The target is a helix-turn-helix domain-containing protein from Pseudomonadota.

Target sequence: MIPDPTPETISTERKQAGHTQSQASAAVGVTARAWQQYESGDRSMPDAAWWLYLLRVGRITLADLPAIPERQRAAVRGR

Starting antibody Fv, numbered sequentially along each chain: VH: EVQLVESGGGLVKPGGSLKLSCAASGFTFSDYMMSWVRQSPEKRLEWVATIGQLGDLIYYPDSVKGRFTISRDNAKNTLYLQMSSLRSDDTAIYYCTRIDKAYYRMEYWGQGTILTVSS VL: DIVVTQSPKFMSTSAGDRVSITCKARQDDGIFINWYQQKPGQSPKLLIYRDSNRHTGVPDRFTGSGSGTDFTLTISSVQSEDVADYFCQQNLVTSSTFGAGTKLELK

Computed backbone of the complex, before any changes:
């Protein structure tokens, strides 16, 4: 459901939005250099930045995000 | 049963203003980017505005930039288009459409509302 | 200025014929084309998305093909209910451009 943030996929999704690298980096609060490195493969894009980008450009919704693992959910503030 | 219902069209003189509305139902409105697309009497389709889910990420073509303002009220499930400095070539049917979250397609269109700009 | 050139403007054909409508995008690097059908008195309806994917409920006789800058909508056996205007669209989040349209009529 959520595409993997490979260099090629990052570039394709940005171009599909019509963003420059500077616009895309601003959408997720990273530097243009960091974004350039994500697309070249010199730096791996963090999942949080990737999901935020896809949310902001309307590629996914909150319902598309991975569920919290059951063990982690059970440990979060006793329910 | 996604529904989009446009309203607010009418007859306006050149230089006038008008505000269109689009009532949305059958889906979580705040999850979707929305657009206005118009169709001229010659049947030409022209995109005129897009707005992001939170009311940001707003885009216009040069033909309407500075004259049209897209907005949304997510609490009321309503999309708006405020138009000013209207010209005869703004005469069209105005459609509200939803941008598909997966493929940037316009899967759902309203029935349209008619704007006529004439002396 | 993004321009999508659609041809032909008009097409008159016989039921059962195979027809093709072309859409040429000027700029493109991984950008997809959508196709819409608009029957008389109706709003546009999505027919094909992402170059070649049929929208739910679209008959198999409609086929989208092509890549890069050249795209084609093919109707393999035209039926009377296919009388409509057809539009291609290059769609981005930041902008969208429609072809000028093709009117399909039956003889």
């Amino acid at each position: 459901m959520i595409p993997d943030p490979t260099p090629e996929t990052i570039s394709t999704e940005r171009k599909q939005a019509g963003h420059t690298q500077s616009q895309a980096s601003a959408a997720v609060g990273v530097t243009a250099r960091a974004w350039q490195q994500y697309e070249s493969g010199d730096r791996s894009m963090p999942d949080a930045a990737w999901w935020l980008y896809l949310l902001r450009v309307g590629r996914i919704t909150l319902a598309d995000l991975p569920a919290i693992p059951e063990r982690q959910r059970a440990a979060v503030r006793g329910r | 049963e996604v529904q989009l219902v446009e309203s607010g069209g009418g007859l306006v003189k050149p230089g006038g203003s008008l505000k269109l509305s689009c009532a949305a139902s059958g889906f979580t409105f705040s999850d979707y980017m929305m657009s206005w697309v118009r169709q001229s009497p010659e049947k030409r389709l022209e995109w005129v505005a897009t707005i992001g889910q939170l009311g940001d990420l707003i885009y216009y073509p040069d033909s309407v930039k500075g004259r049209f303002t897209i907005s949304r009220d997510n609490a009321k499930n309503t999309l708006y288009l405020q138009m000013s400095s209207l010209r005869s070539d703004d005469t069209a049917i105005y459609y509200c459409t939803r941008i598909d979250k997966a493929y940037y397609r316009m899967e759902y269109w309203g029935q349209g509302t008619i704007l006529t700009v004439s002396s | 200025d993004i321009v999508v050139t659609q041809s032909p403007k008009f097409m008159s054909t016989s039921a059962g014929d195979r027809v093709s409508i072309t859409c040429k995008a000027r700029q493109d690097d991984g950008i997809f084309i959508n196709w819409y059908q608009q029957k008389p008195g109706q709003s546009p309806k999505l027919l094909i998305y992402r170059d070649s994917n049929r929208h739910t409920g679209v008959p198999d006789r409609f086929t989208g093909s092509g890549s890069g800058t050249d795209f084609t909508l093919t109707i393999s056996s035209v039926q009377s209910e296919d009388v409509a205007d057809y539009f291609c669209q290059q769609n981005l989040v930041t902008s969208s451009t429609f072809g000028a349209g093709t009117k399909l009529e039956l003889k």

All structures and binding effects described here are computed predictions, not measurements.

The first design combines heavy-chain p.Asp31Asn with light-chain p.Asn53Thr/p.Leu92Met/p.Val93Leu. Asp31 rests on target Thr61, Leu92 on target Gln16 and Gly18, and Val93 on target Ala17, while Asn53 has no lasting contact. Predicted binding is up against the starting antibody, making this the running best. Met92 keeps leucine's partners, Asn31 only grazes the target, and Thr53 stays clear. Leu93 adds a backbone hydrogen bond with target Gln16 and reaches target Val57, so its longer hydrophobic side chain may contribute.

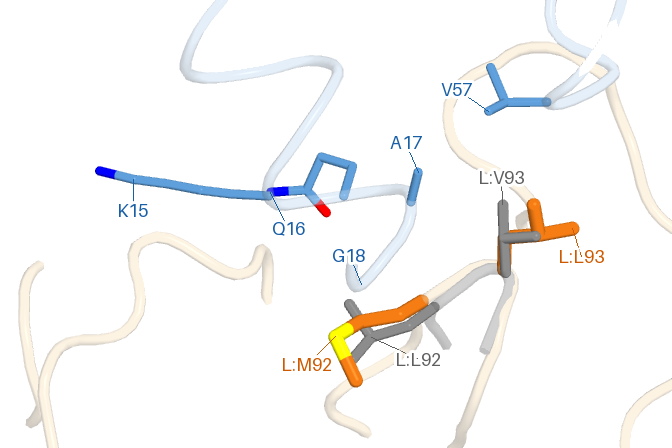
Light-chain p.Leu92Met/p.Val93Leu near target Gln16, Ala17, Gly18 and Val57, with old side chains gray, new ones orange and target residues blue. Each close-up shows one of several predicted models, with close polar atoms joined by dashes; a bond that most other predictions lack is treated as absent in the text.

Next come heavy-chain p.Asn31Gln/p.Leu57Gln and light-chain p.Phe32Trp/p.Leu93Arg. Asn31 grazes target Thr61, Leu57 meets target Arg56, Phe32 touches target Thr12 and Gln16, and Leu93 covers target Ala17 and Val57. The set reads as a large loss for predicted binding. No reliable pose emerges, but placing charged arginine on a hydrophobic patch is a plausible cost.

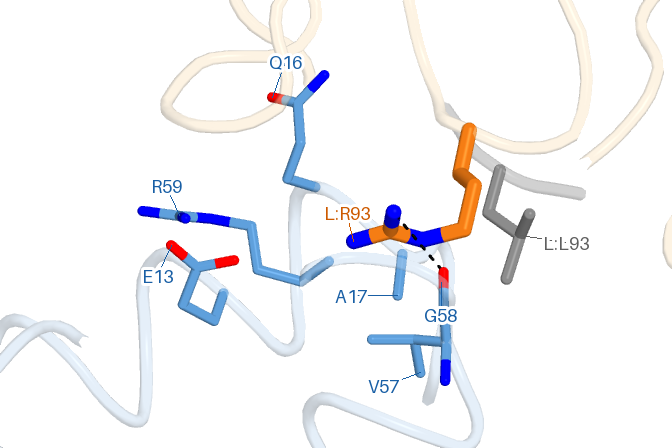
Light-chain p.Leu93Arg near target Ala17, Val57 and Arg59.

Heavy-chain p.Leu54Phe/p.Leu57Met then accompanies light-chain p.Phe32Trp. Leu54 has no stable partner, whereas Leu57 lies against target Arg56 and Phe32 against target Thr12 and Gln16. If these mutations go ahead, the running best is predicted to be outperformed, so they are carried forward. Phe54 reaches target Leu55, Met57 retains target Arg56, and Trp32 retains target Gln16. Heavy-chain Gln53 also gains hydrogen bonds to the target backbone at Leu55 and Ile60. Added hydrophobic burial by Phe54 may help, although no mutation is isolated.

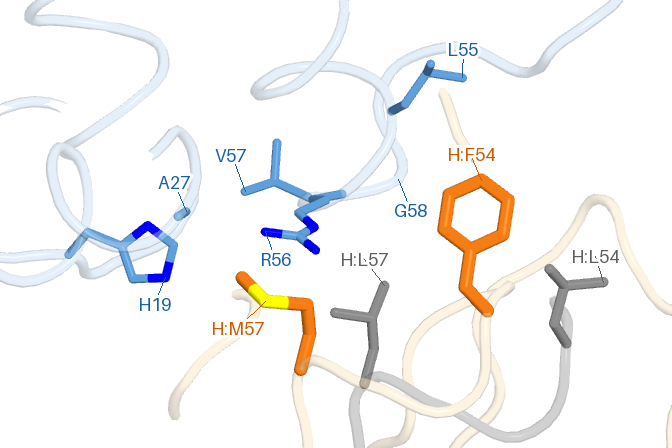
Heavy-chain p.Leu54Phe/p.Leu57Met near target Leu55, Arg56 and Val57.

Heavy-chain p.Asn31Val/p.Tyr104Val is paired with light-chain p.Leu93Val. Asn31 now rests on target Thr61, and Leu93 on target Ala17 and Val57. Tyr104, in CDR-H3, spans target Gln16, Ala17 and Arg59 and hydrogen-bonds to the backbone of target Val57. Should these mutations be made, predicted recognition deteriorates sharply. Val31 and Val93 preserve their contacts, but Val104 disengages, probably lacking the reach and hydroxyl that let tyrosine bridge two target segments.

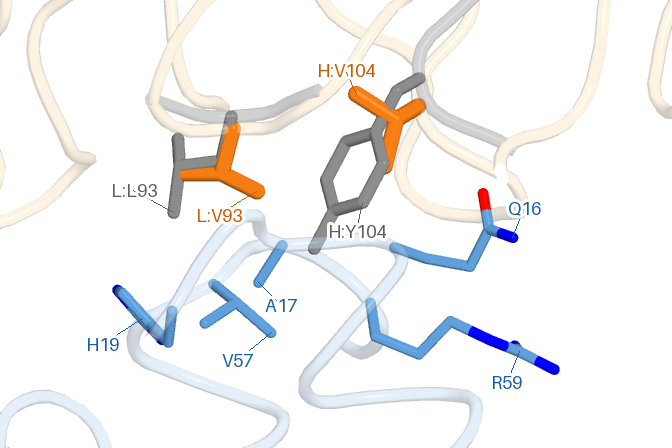
Heavy-chain p.Tyr104Val and light-chain p.Leu93Val near target Gln16, Ala17, Val57 and Arg59.

Heavy-chain p.Tyr103Leu/p.Tyr104Thr and light-chain p.Ile31Leu replace the bridging Tyr104, a neighbour that brushes target Arg59, and an isoleucine on target Gln16. Predicted binding is far down against the running best. The pose is uncertain, but threonine's hydroxyl presumably sits too close to its own backbone to substitute for tyrosine's.

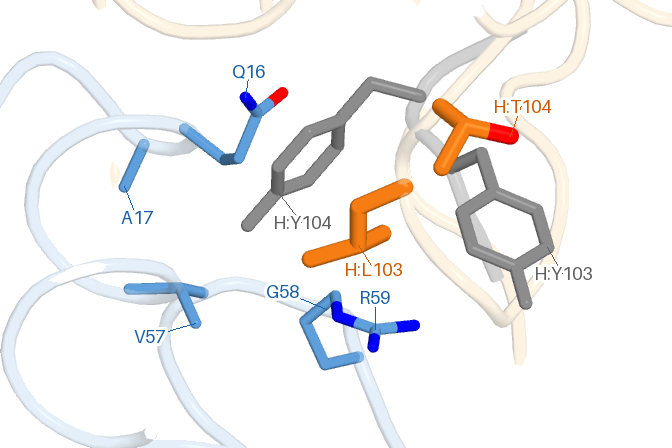
Heavy-chain p.Tyr103Leu/p.Tyr104Thr, laid onto the running best's pose, near target Gln16, Val57 and Arg59.

Heavy-chain p.Phe54Val/p.Met57Leu and light-chain p.Ile31Val alter the residues lying on target Leu55, Arg56 and Gln16, respectively. The prediction amounts to a heavy loss for binding. Leu57 touches target Arg56 and Val57, but Val54 loses contact, Val31 only skims the surface, and heavy-chain Gln53 loses its hydrogen bonds. The valines appear too short to maintain the packing.

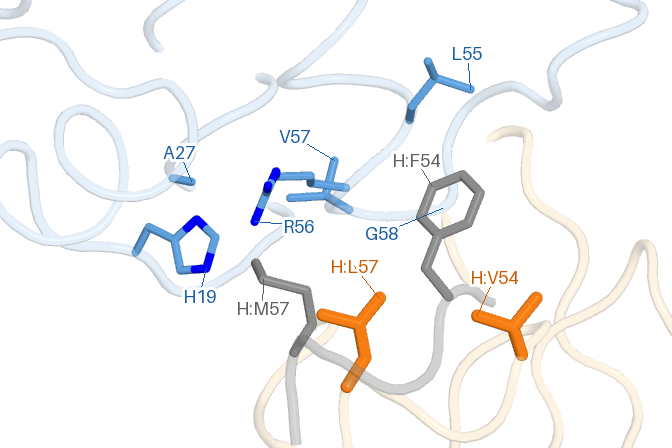
Heavy-chain p.Phe54Val/p.Met57Leu near target Leu55, Arg56 and Val57.

Heavy-chain p.Phe54Trp/p.Tyr103Ile/p.Tyr104Arg changes the ring on target Leu55 and the tyrosine pair beside target Arg59. If it goes ahead, the running best is expected to remain much the better binder. Trp54 covers target Leu55 and Arg56, Ile103 makes no lasting contact, and Arg104 forms a salt bridge with target Glu13. That charge pair seems a poor exchange for the packing and hydrogen bonding of Tyr104.

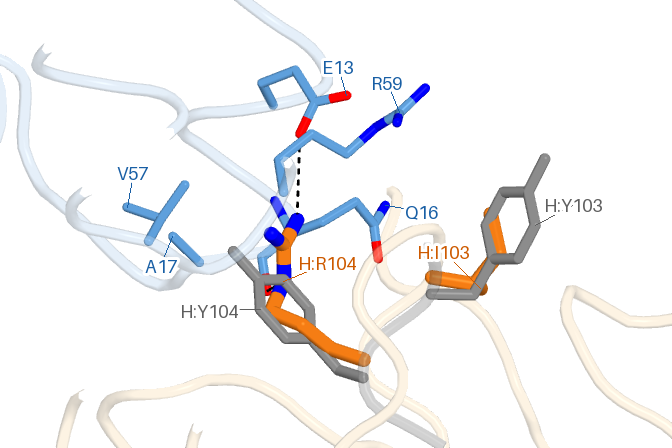
Heavy-chain p.Tyr103Ile/p.Tyr104Arg near target Glu13, Gln16, Val57 and Arg59.

Heavy-chain p.Asp56Glu joins light-chain p.Gly30Asp/p.Leu93Trp. Asp56 forms a salt bridge with target Arg56, the Gly30 backbone hydrogen-bonds to target Gln16, and Leu93 covers target Ala17 and Val57. Should these mutations be made, modelled recognition worsens greatly. With no dependable pose the cause is open: tryptophan may crowd the patch, or losing glycine may strain CDR-L1.

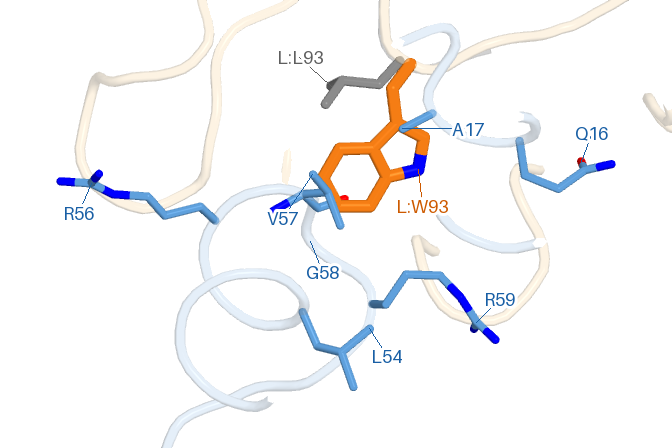
Light-chain p.Leu93Trp, laid onto the running best's pose, near target Ala17, Val57 and Gly58.

Another design combines heavy-chain p.Tyr59Arg/p.Tyr104Met with light-chain p.Met92Trp. Tyr59 hydrogen-bonds to target His19, Tyr104 to the backbone of target Val57, and Met92 lies over target Gln16 and Gly18. Computed binding is down steeply against the running best. The complex is poorly defined, though methionine cannot reproduce the hydroxyl bond of Tyr104, which may matter.

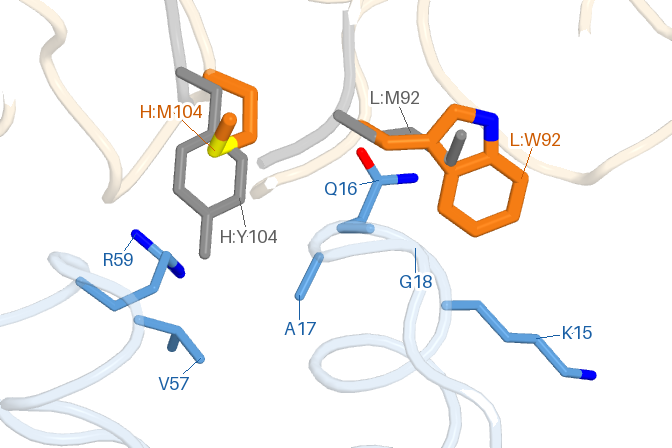
Heavy-chain p.Tyr104Met and light-chain p.Met92Trp, laid onto the running best's pose, near target Gln16, Gly18 and Val57.

Heavy-chain p.Gln53Arg/p.Ala102Pro comes with light-chain p.Met92Arg. Gln53 bonds to the target backbone at Leu55 and Ile60, Ala102 grazes target Arg59, and Met92 covers target Gln16 and Gly18. This registers as a major loss for predicted binding. No pose is trustworthy, but the added positive charge may suit a surface bearing target Lys15, Arg56 and Arg59 poorly.

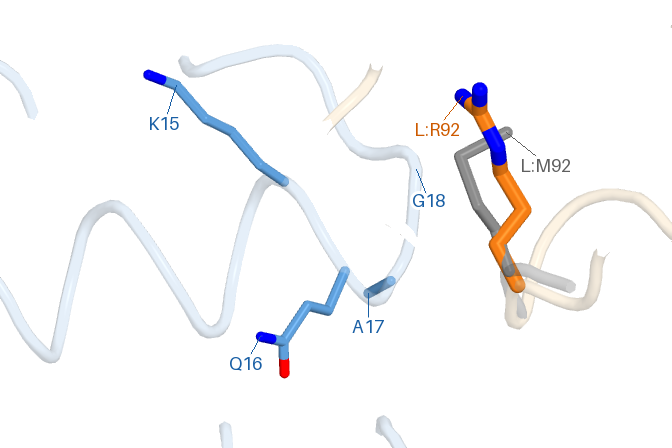
Light-chain p.Met92Arg near target Lys15, Gln16 and Gly18.

Heavy-chain p.Lys101Trp/p.Ala102Trp/p.Tyr104Lys falls within CDR-H3. Lys101 contacts target Arg59 and pairs with target Asp64, Ala102 brushes target Arg59, and Tyr104 bridges target Gln16 and Val57. With these mutations, the running best is predicted to bind far better than the variant. Its placement is unresolved; adjacent tryptophans may overfill the site just as the bridging ring is removed.

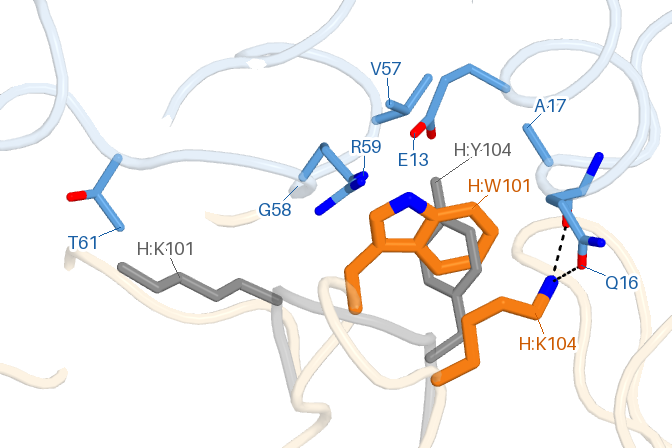
Heavy-chain p.Lys101Trp/p.Tyr104Lys near target Gln16, Val57, Arg59 and Thr61.

Heavy-chain p.Phe54Met/p.Met57Tyr and light-chain p.Met92Tyr affect the packing on target Leu55, Arg56, and Gln16 with Gly18, respectively. Should they be made, recognition is expected to decline severely. No convincing pose supplies an explanation, although rigid rings may fit less readily than the flexible methionines.

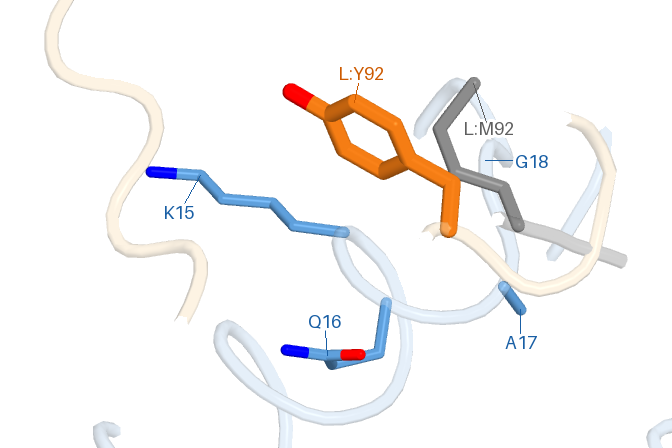
Light-chain p.Met92Tyr near target Gln16, Ala17 and Gly18.

Heavy-chain p.Tyr59Phe/p.Tyr104Ser accompanies light-chain p.Thr94Ile. Tyr59 hydrogen-bonds to target His19, while Tyr104 bonds to the target backbone at Val57 and Thr94 at Ala17 and Gly18. Predicted binding is far below that of the running best. The pose is doubtful, but each mutation removes or retracts a hydroxyl, plausibly weakening this polar network.

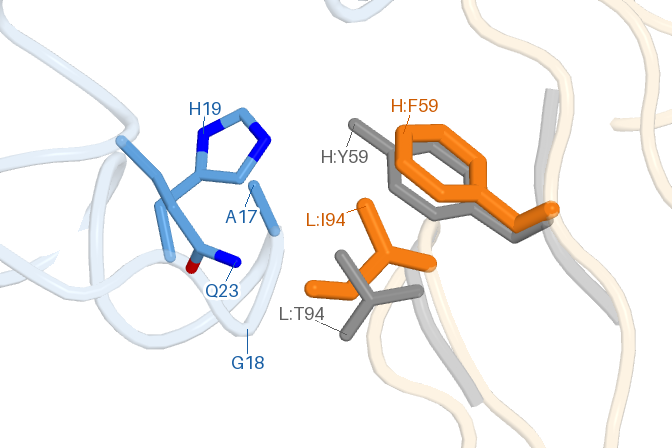
Heavy-chain p.Tyr59Phe and light-chain p.Thr94Ile, laid onto the running best's pose, near target Ala17, Gly18 and His19.

Heavy-chain p.Asp56Pro/p.Tyr104Gln and light-chain p.Met92Ser replace the salt-bridge partner of target Arg56 and the residues at 104 and 92 that lie against target Gln16. The result is a large loss for modelled binding. No firm pose is found; losing both a charge pair and packing surface could account for it.

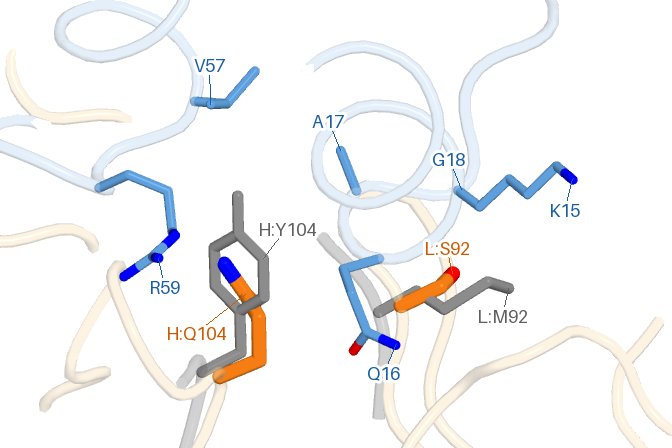
Heavy-chain p.Tyr104Gln and light-chain p.Met92Ser, laid onto the running best's pose, near target Gln16, Gly18 and Val57.

Heavy-chain p.Tyr59Glu/p.Lys101Arg is combined with light-chain p.Leu93Val. Tyr59 engages target His19, Lys101 target Arg59 and Asp64, and Leu93 target Ala17 and Val57. If these go ahead, the running best stays far ahead in predicted binding. Arg101 spreads over target Arg59, Ile60 and Thr61 without the salt bridge, Glu59 disengages, and Val93 keeps only its packing on target Ala17. The shorter residues at 59 and 93 may outweigh arginine's wider contact.

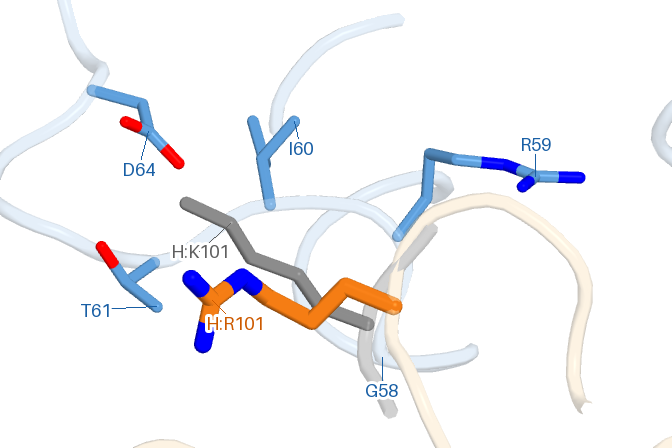
Heavy-chain p.Lys101Arg near target Arg59, Ile60, Thr61 and Asp64.

Heavy-chain p.Lys101Asn/p.Arg105Pro is paired with light-chain p.Asn91Ser. Lys101 contacts target Arg59 and Asp64, Arg105 has no stable partner, and Asn91 grazes target Gln16. Should these mutations be made, predicted recognition improves, and the design becomes the running best. Asn101 retains the packing and backbone hydrogen bond with target Arg59 but loses the salt bridge, while Pro105 and Ser91 stay clear. Heavy-chain Tyr103 now engages target Glu13, and heavy-chain Phe54 reaches target Leu62. Reduced positive charge or a stiffer CDR-H3 might be responsible, but these cannot be separated.

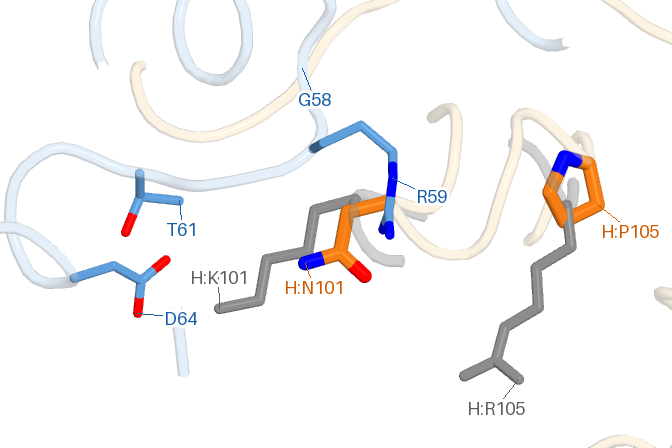
Heavy-chain p.Lys101Asn/p.Arg105Pro near target Arg59, Thr61 and Asp64.

On this background come heavy-chain p.Ile99Leu/p.Tyr103Gly and light-chain p.Ile31Leu. Ile99 has no lasting contact, and Ile31 rests on target Gln16. Tyr103 lies against target Glu13, Gln16 and Arg59, hydrogen-bonding to the glutamate and arginine. Predicted binding is down against the running best. Leu99 stays clear, while Gly103 and Leu31 merely brush the target, suggesting that lost packing around target Gln16 contributes.

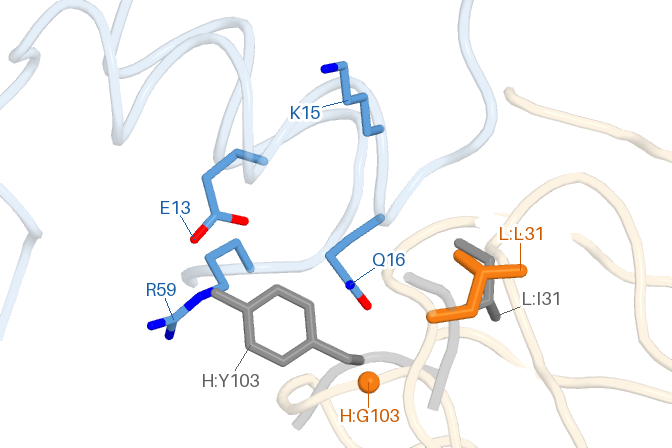
Heavy-chain p.Tyr103Gly and light-chain p.Ile31Leu near target Glu13, Lys15, Gln16 and Arg59.

The best design overall therefore carries heavy-chain p.Asp31Asn/p.Leu54Phe/p.Leu57Met/p.Lys101Asn/p.Arg105Pro and light-chain p.Phe32Trp/p.Asn53Thr/p.Asn91Ser/p.Leu92Met/p.Val93Leu. It is predicted to bind far better than the starting antibody, with a confidently modelled interface.

Its sequence is: VH: EVQLVESGGGLVKPGGSLKLSCAASGFTFSNYMMSWVRQSPEKRLEWVATIGQFGDMIYYPDSVKGRFTISRDNAKNTLYLQMSSLRSDDTAIYYCTRIDNAYYPMEYWGQGTILTVSS VL: DIVVTQSPKFMSTSAGDRVSITCKARQDDGIWINWYQQKPGQSPKLLIYRDSTRHTGVPDRFTGSGSGTDFTLTISSVQSEDVADYFCQQSMLTSSTFGAGTKLELK

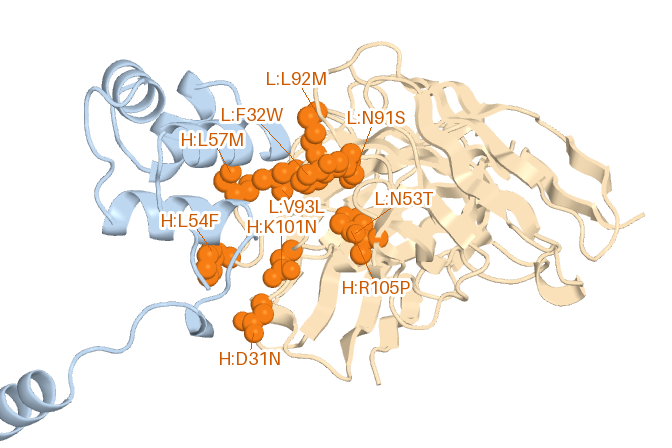
The final complex, with the target pale blue, the antibody pale orange and side chains that differ from the start as orange spheres.

Because every design changes several residues, the preferences for individual positions remain inferences. The predictions favor a binder that spans two helix ends and their adjoining loops, at target residues 13–19 and 55–62. Heavy-chain Tyr104 links them through its ring and hydroxyl, and every design replacing it is predicted to bind far worse. Heavy-chain Tyr103 adds contacts with target Glu13 and Arg59, beside a neutral asparagine at heavy-chain 101.

Along the first segment, the predictions favor light-chain Gly30, Ile31 and Trp32 around target Gln16, medium-sized hydrophobic side chains at light-chain 92 and 93, and hydroxyls at light-chain Thr94 and heavy-chain Tyr59. Along the second, they favor heavy-chain Phe54 on target Leu55 and Leu62, heavy-chain Gln53 bonding to the target backbone, and heavy-chain Asp56 and Met57 against target Arg56. They argue against shortening these packing residues, removing the bonding hydroxyls, adding positive charge, or placing aromatic bulk at light-chain 92 and 93.